The target is a penicillin-binding protein activator from Gammaproteobacteria.

Target sequence: TQDQDLNGIRFCETPWMLNPSDPTRQQVAAQWPQANGSMGRLYAMGVDAYRLAPRLRELKAVPSLQIDGLTGTLSLNPTQRIERQLQWAEFRNGQVQPLGTSSF

Starting minibinder sequence: SREEFARLALLFLMMAESEGEREAAAAAADFLESLAEAKSKEERERAFESQSSRLRKRAESTKDERKREEIENALPFPAFFFSLLTS

Predicted starting complex, target first:
Amino acid sequence: TQDQDLNGIRFCETPWMLNPSDPTRQQVAAQWPQANGSMGRLYAMGVDAYRLAPRLRELKAVPSLQIDGLTGTLSLNPTQRIERQLQWAEFRNGQVQPLGTSSF
Amino acid sequence: SREEFARLALLFLMMAESEGEREAAAAAADFLESLAEAKSKEERERAFESQSSRLRKRAESTKDERKREEIENALPFPAFFFSLLTS
């Protein structure tokens, strides 16, 4: 059911940016502090590429395959590029909240 | 392995969209190619230094401040990728 909250501005963003407590993000940032700054999405792209590399054949064989990554929900398009579907989030009471279909 | 390095480099090129992402992907691909040819720890260390030197020289010769910054932001990327492969 439904989230009927209409109070926030909604926007799209990467899972990396929306989840600073992610264990992989914390591991990366422990060795590469720049990953906590404005360059964070580049580090997230690197992790996603590393994770997708062994599955590239699978991605080519199954056009509908989507893999949840740190840069978004990832899929391979017909032009051989990786598409990223970002997460919706909203600003609520001064905080960023990832949008999910939660109800009380 | 060399096959793993090549596939990772290909994935970076398939994912990069922005100019900064393309610079980072190009740096990673060049580095991974050098790693695939390295046969010793000393050769791998030289590949790191060679890649870092090339990126620094490109940044120093780049007049556009935004493009220079993107190249400089790519400097840590080869070491980051090496750490992923060895983790």
């Amino acid at each position: 059911t439904q989230d009927q909250d209409l109070n926030g501005i909604r926007f799209c963003e990467t899972p990396w940016m929306l989840n600073p407590s992610d264990p992989t993000r914390q591991q990366v940032a422990a060795q590469w502090p720049q990953a906590n700054g404005s360059m964070g999405r580049l580090y997230a792209m690197g992790v996603d590429a590393y994770r997708l590399a062994p599955r590239l054949r699978e991605l080519k064989a199954v056009p509908s395959l989507q893999i949840d990554g740190l840069t978004g929900t990832l899929s391979l398009n017909p032009t051989q590029r990786i598409e990223r579907q970002l997460q919706w989030a909203e600003f609520r009471n001064g905080q960023v909240q990832p949008l999910g279909t939660s109800s009380f | 392995s060399r096959e793993e390095f090549a596939r990772l480099a290909l994935l970076f090129l398939m994912m990069a969209e922005s100019e900064g992402e393309r610079e980072a992907a190009a740096a990673a691909a060049d580095f991974l190619e050098s790693l695939a040819e390295a046969k010793s720890k000393e050769e791998r260390e030289r590949a790191f230094e060679s890649q870092s030197s090339r990126l620094r020289k490109r940044a120093e010769s780049t007049k556009d401040e935004r493009k220079r910054e993107e190249i400089e932001n790519a400097l840590p990327f080869p070491a980051f990728f090496f750490s992923l492969l060895t983790s």

All structures and effects on binding described here come from computation, not experiment.

The first variant makes two substitutions in the binder, Leu11→Phe in helix 1 and Phe81→Tyr in helix 4. Leu11 rests against the target's Ala49, Leu52, Ala53, Leu56 and Ile82, and Phe81 against its Gly46. The pair is predicted to be deleterious, and the starting design remains the parent. The variant has no reliable docked position. A ring may be too bulky at 11, or a hydroxyl unwelcome at 81, but the two effects cannot be separated.

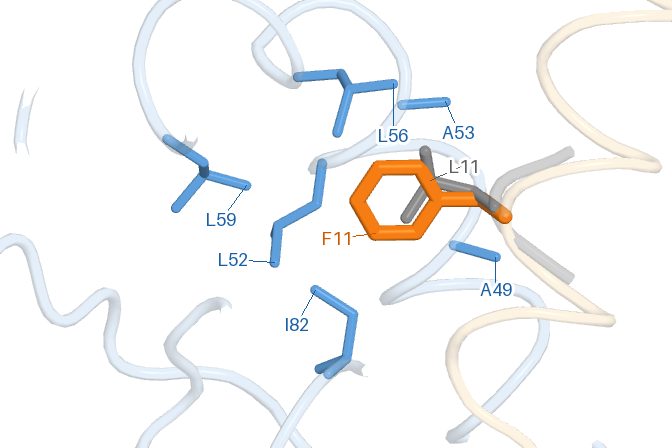
Binder Leu11→Phe near target Ala49, Leu52, Ala53, Leu56 and Ile82, with the old side chain gray, the new one orange and target residues blue. Here and below, any dashes link polar atoms that lie close in one sampled model; some don't hold up in repeat predictions, and the text doesn't count them.

Met14→Ile in helix 1 comes with Glu21→Gln in helix 2. Met14 touches target Leu56 and Ile82 and shares a backbone hydrogen bond with the latter, while Glu21 lies against target Leu42 and Met45 and forms a salt bridge with Arg84. These substitutions are expected to hurt. The modelled complex is too uncertain to read. Glutamine lacks the charge for the salt bridge, and branched isoleucine may fit less well than flexible methionine; either could be responsible.

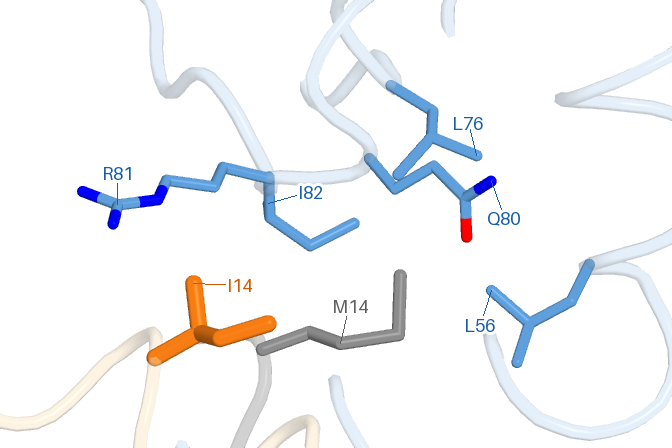
Binder Met14→Ile beside target Leu56, Leu76 and Ile82.

Glu19→Pro alters a residue in binder helix 2 that has no persistent contact with the target. It is predicted to be beneficial, and this variant becomes the parent. Proline makes no lasting contact either, so the interface does not explain the gain. Its rigid ring may steady the beginning of the helix, where proline is often well tolerated.

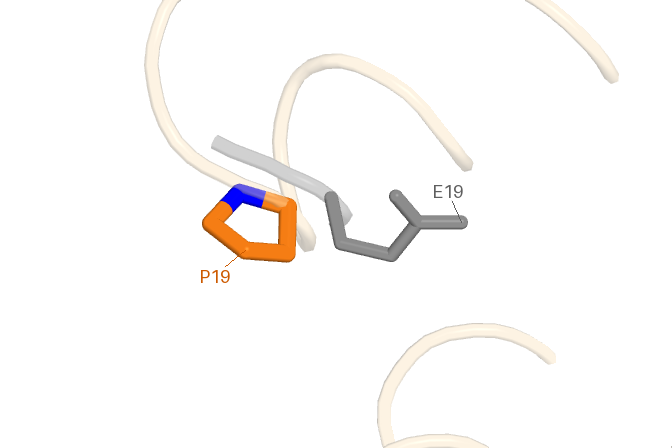
Binder Glu19→Pro, with no target residue near enough to show.

Met14→Trp replaces a residue that, in the new parent, touches target Ile82 and hydrogen-bonds to its backbone. The substitution is predicted to be strongly deleterious and is dropped. No dependable binding arrangement emerges. The large, rigid indole probably cannot fit where the two backbones approach each other.

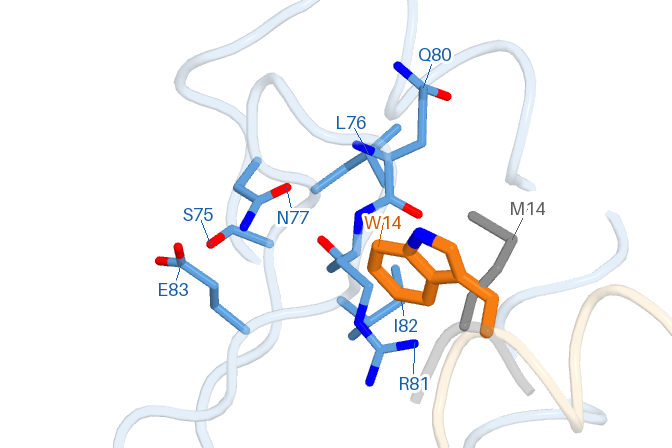
Binder Met14→Trp, overlaid on the parent's pose, near target Leu76, Arg81 and Ile82.

Phe77→Asn and Ser83→Gln both fall in binder helix 4. Phe77 leans on target Leu42, whereas Ser83 only grazes target Gln31 and Trp32. Together they are expected to hurt badly, and the parent is retained. The binder can no longer be placed with confidence. Trading a hydrophobic ring for a small polar amide is a plausible cause, although neither substitution is tested alone.

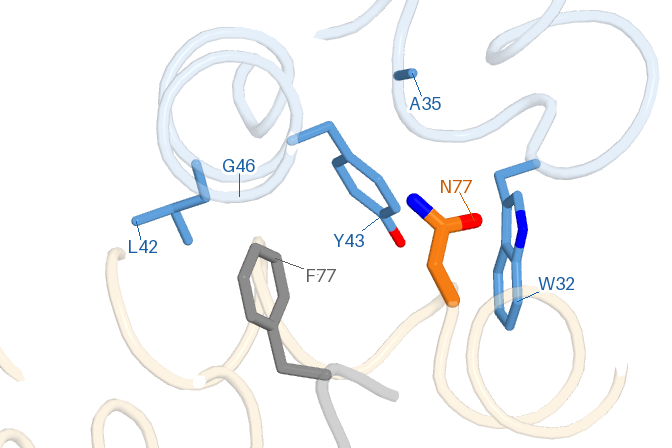
Binder Phe77→Asn, overlaid on the parent's pose, near target Leu42, Tyr43 and Gly46.

Glu21→Trp changes the binder glutamate that contacts target Leu42 and Met45 and pairs with Arg84. The predicted effect is strongly deleterious, so glutamate stays. There is no trustworthy pose from which to read contacts. Tryptophan cannot form the salt bridge and may also crowd the site; loss of charge is something it shares with the earlier glutamine variant.

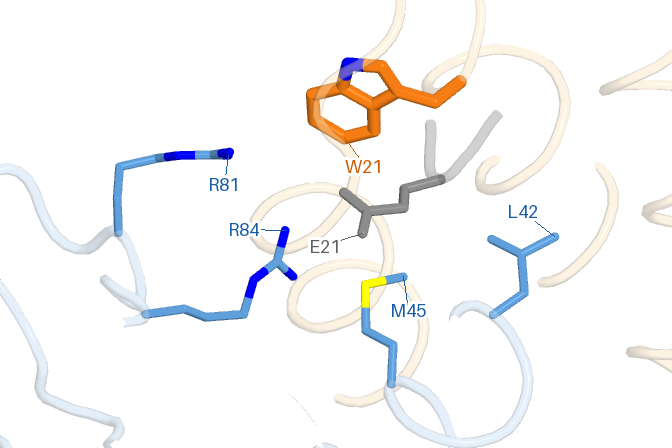
Binder Glu21→Trp, overlaid on the parent's pose, near target Leu42, Met45 and Arg84.

Leu13→Met and Met14→Leu swap neighbours in helix 1. The backbone of Leu13 hydrogen-bonds to target Arg81, and Met14 has its packing and backbone bond with target Ile82. The swap is expected to hurt and is not kept. Both backbone bonds survive, and Leu14 adds one to target Arg81, but it no longer packs against Ile82. This suggests that the fit of methionine at 14 matters, though position 13 may contribute.

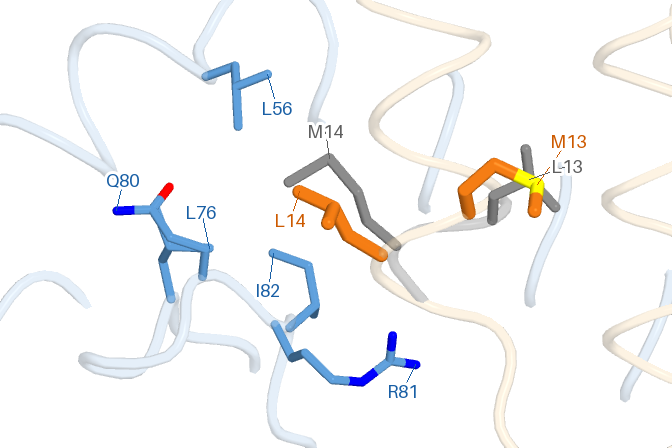
Binder Met14→Leu and Leu13→Met beside target Leu56, Leu76, Arg81 and Ile82.

Phe80→Leu, in helix 4, replaces a ring that sits against target Val28, Trp32 and Tyr43. It is predicted to be deleterious, leaving the parent unchanged. Leucine keeps Trp32 and Tyr43 but loses Val28. Elsewhere, binder Pro76 gains contact with target Met39, and binder Ser83 touches target Trp32 and hydrogen-bonds to Gln31. These additions apparently cannot make up for the reach of phenylalanine and its fit between aromatic neighbours.

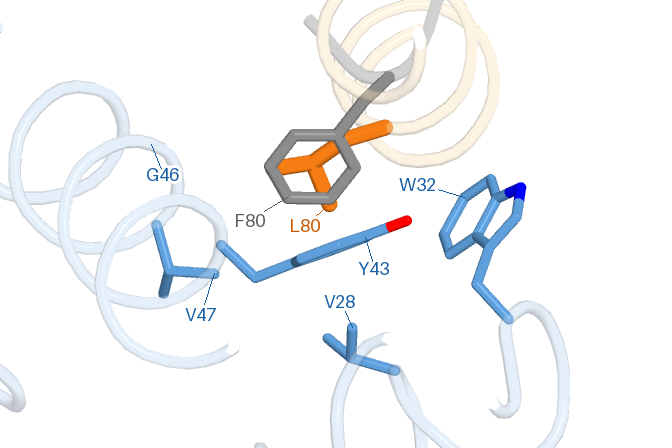
Binder Phe80→Leu among target Val28, Trp32 and Tyr43.

Asn73→Phe changes a helix 4 residue lying against target Met39. This substitution is expected to hurt, and asparagine is retained. Phenylalanine touches the same methionine and nothing more, so the contacts offer no clear explanation. Much of the ring may simply remain exposed to solvent.

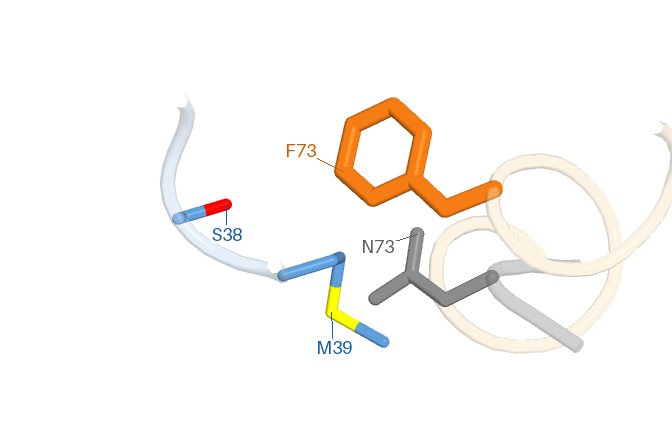
Binder Asn73→Phe next to target Ser38 and Met39.

Ala79→Trp enlarges a helix 4 side chain that touches target Trp32. It is predicted to be neutral, and the parent keeps alanine. The new indole also contacts only Trp32, suggesting that there is room for bulk here but little to gain from it.

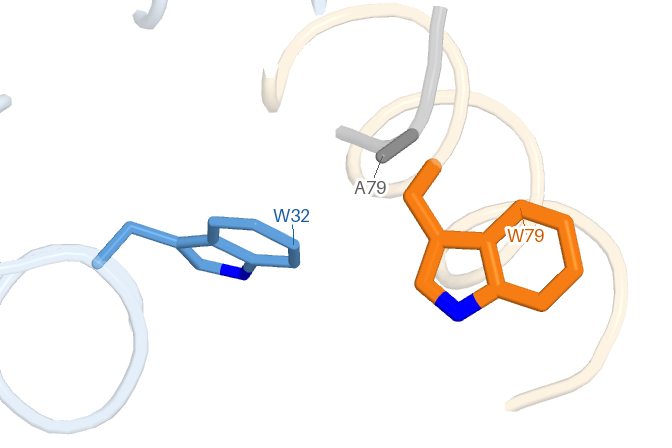
Binder Ala79→Trp next to target Trp32.

Leu11→Ile in helix 1 is paired with Phe31→Leu in helix 2. In the parent, Leu11 contacts target Ala49, Leu52, Ala53 and Ile82, while Phe31 has no consistent target partner. The pair is predicted to be beneficial, and both substitutions enter the parent. Ile11 keeps the first three contacts and exchanges Ile82 for Leu56, and Leu31 stays out of the interface. Binder Met14 now reaches target Leu56 and Leu76, and binder Phe77 reaches target Gly46. Isoleucine may seat helix 1 more snugly, or Leu31 may adjust the binder's own packing; the credit cannot be assigned to either alone.

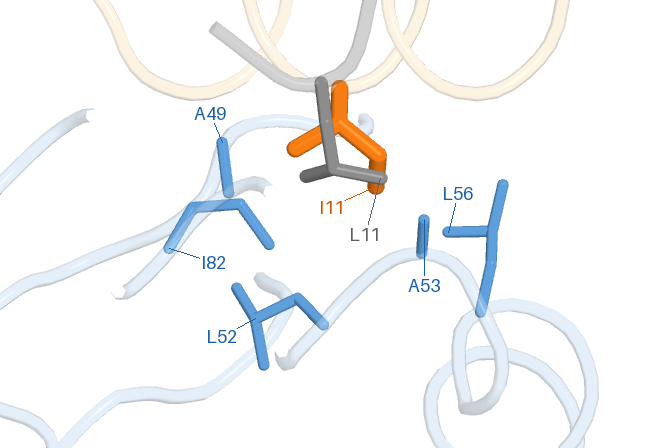
Binder Leu11→Ile among target Ala49, Leu52, Ala53, Leu56 and Ile82.

Gly20→Glu adds a side chain in helix 2, where glycine only brushes target Leu42. It is expected to help and is carried forward. Glu20 packs against Leu42, binder Phe77 gains target Met45, and binder Glu17 recovers the packing and salt bridge with target Arg84 that it has in the starting design. The glutamate's methylene groups probably cover part of Leu42, and replacing glycine may also stabilize the helix and the adjoining loop.

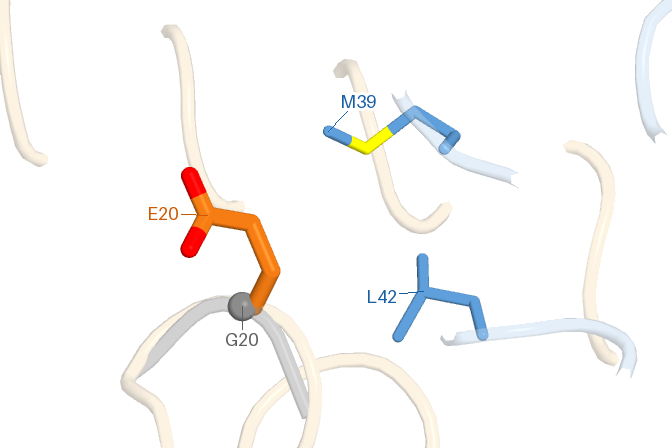
Binder Gly20→Glu near target Met39 and Leu42.

Leu13→Gly removes the side chain from the helix 1 residue whose backbone bonds to target Arg81. The predicted effect is neutral, and leucine stays in the parent. Glycine makes the same hydrogen bond, consistent with this position meeting the target through its main chain.

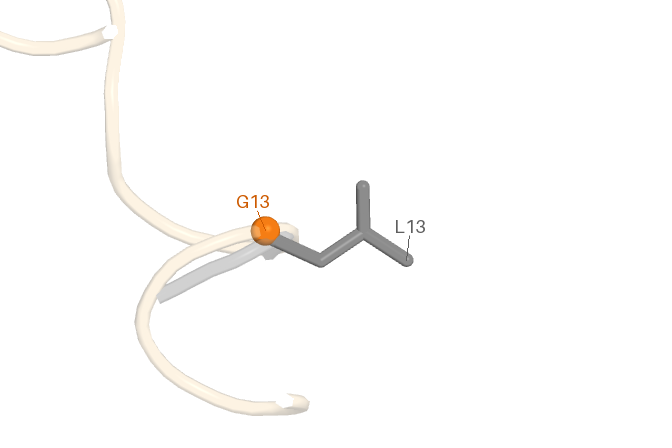
Binder Leu13→Gly, with no target residue close enough to be drawn.

Leu85→Pro falls near the end of helix 4, where leucine rests on target Tyr50. It is predicted to be strongly deleterious and is discarded. Proline hardly reaches Tyr50, and distant contacts go too: binder Met14 loses target Leu56 and Leu76, and binder Met15 loses target Asp48. Lacking a backbone NH, proline probably distorts this late helical turn, which together with the lost packing may shift the whole binder.

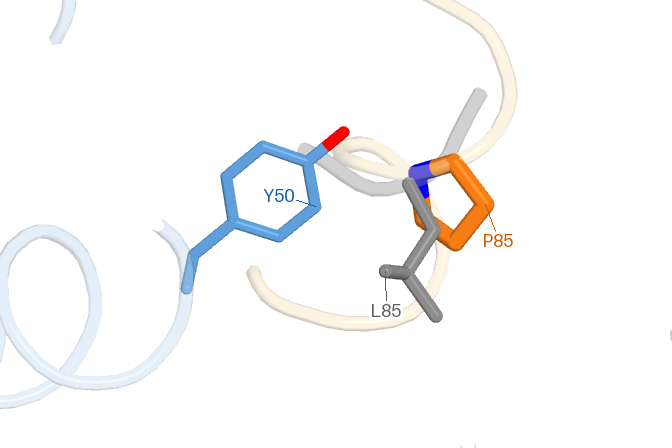
Binder Leu85→Pro beside target Tyr50.

Leu35→Met changes a helix 2 residue with no sustained target contact. It is expected neither to help nor to hurt, and is not adopted. Methionine likewise stays off the target. Binder Phe12 gains target Gly46 while binder Phe81 loses target Tyr50, shifts that may offset each other.

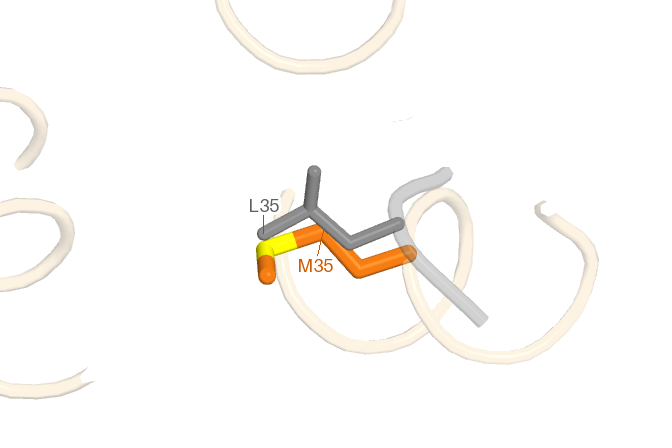
Binder Leu35→Met, with no target residue within drawing range.

Lys57→Arg lies in helix 3, where lysine does not regularly touch the target. The substitution is predicted to be neutral, and the parent stands. Arginine finds no steady partner either, and keeping the positive charge outside the interface presumably changes little.

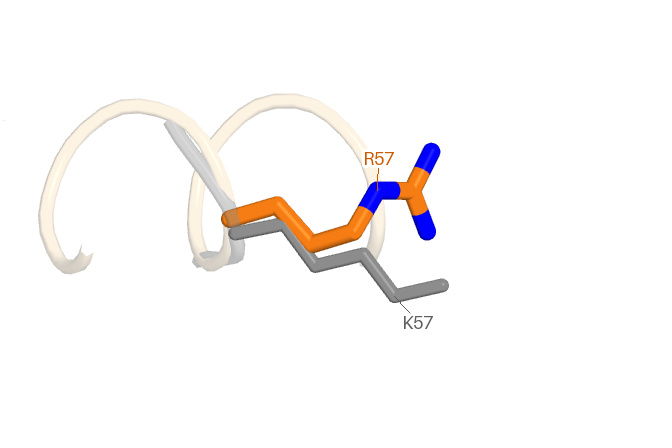
Binder Lys57→Arg, with no target residue near enough to appear.

The best design overall carries Leu11→Ile, Glu19→Pro, Gly20→Glu and Phe31→Leu. It is predicted to be a far better binder than the starting design, and its interface is modelled with confidence.

Final sequence: SREEFARLALIFLMMAESPEEREAAAAAADLLESLAEAKSKEERERAFESQSSRLRKRAESTKDERKREEIENALPFPAFFFSLLTS

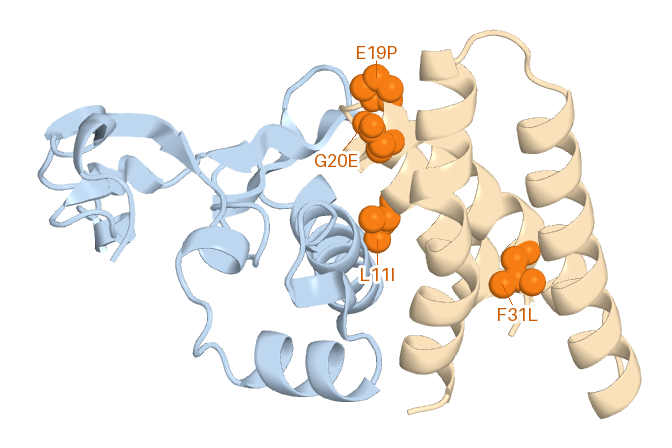
The final complex, with the target pale blue, the binder pale orange and the side chains that differ from the start as orange spheres.

The predictions favor a binder that covers the target's hydrophobic helical surface with helices 1 and 4. On helix 1, this means an aliphatic residue at 11, isoleucine in the best design, against target Ala49, Ala53 and Leu56. Flexible Met14 lies against target Leu56, Leu76 and Ile82, and every variant that replaces it is expected to hurt. Binder Phe12 and Met15 cover target Met45 and Ala49, although neither is varied. The binder backbone from 13 to 16 supplies hydrogen bonds to target Arg81, Ile82 and Arg84.

On helix 4, the favored side chains are large and hydrophobic: Phe77 against target Leu42, Met45 and Gly46, Phe80 against target Val28, Trp32 and Tyr43, and Phe81, Leu84 and Leu85 around target Tyr50. In and just before helix 2, the predictions favor acidic Glu17 and Glu21 facing target Arg84, Glu20 on target Leu42, and proline at 19.

They argue against tryptophan at binder positions 14 and 21, leucine at 80, phenylalanine at 73 and proline at 85. Paired substitutions also cast doubt on a ring at 11 and a polar residue at 77. Removing the side chain at 13, adding bulk at 79 and making conservative changes at 35 or 57 are expected to make little difference.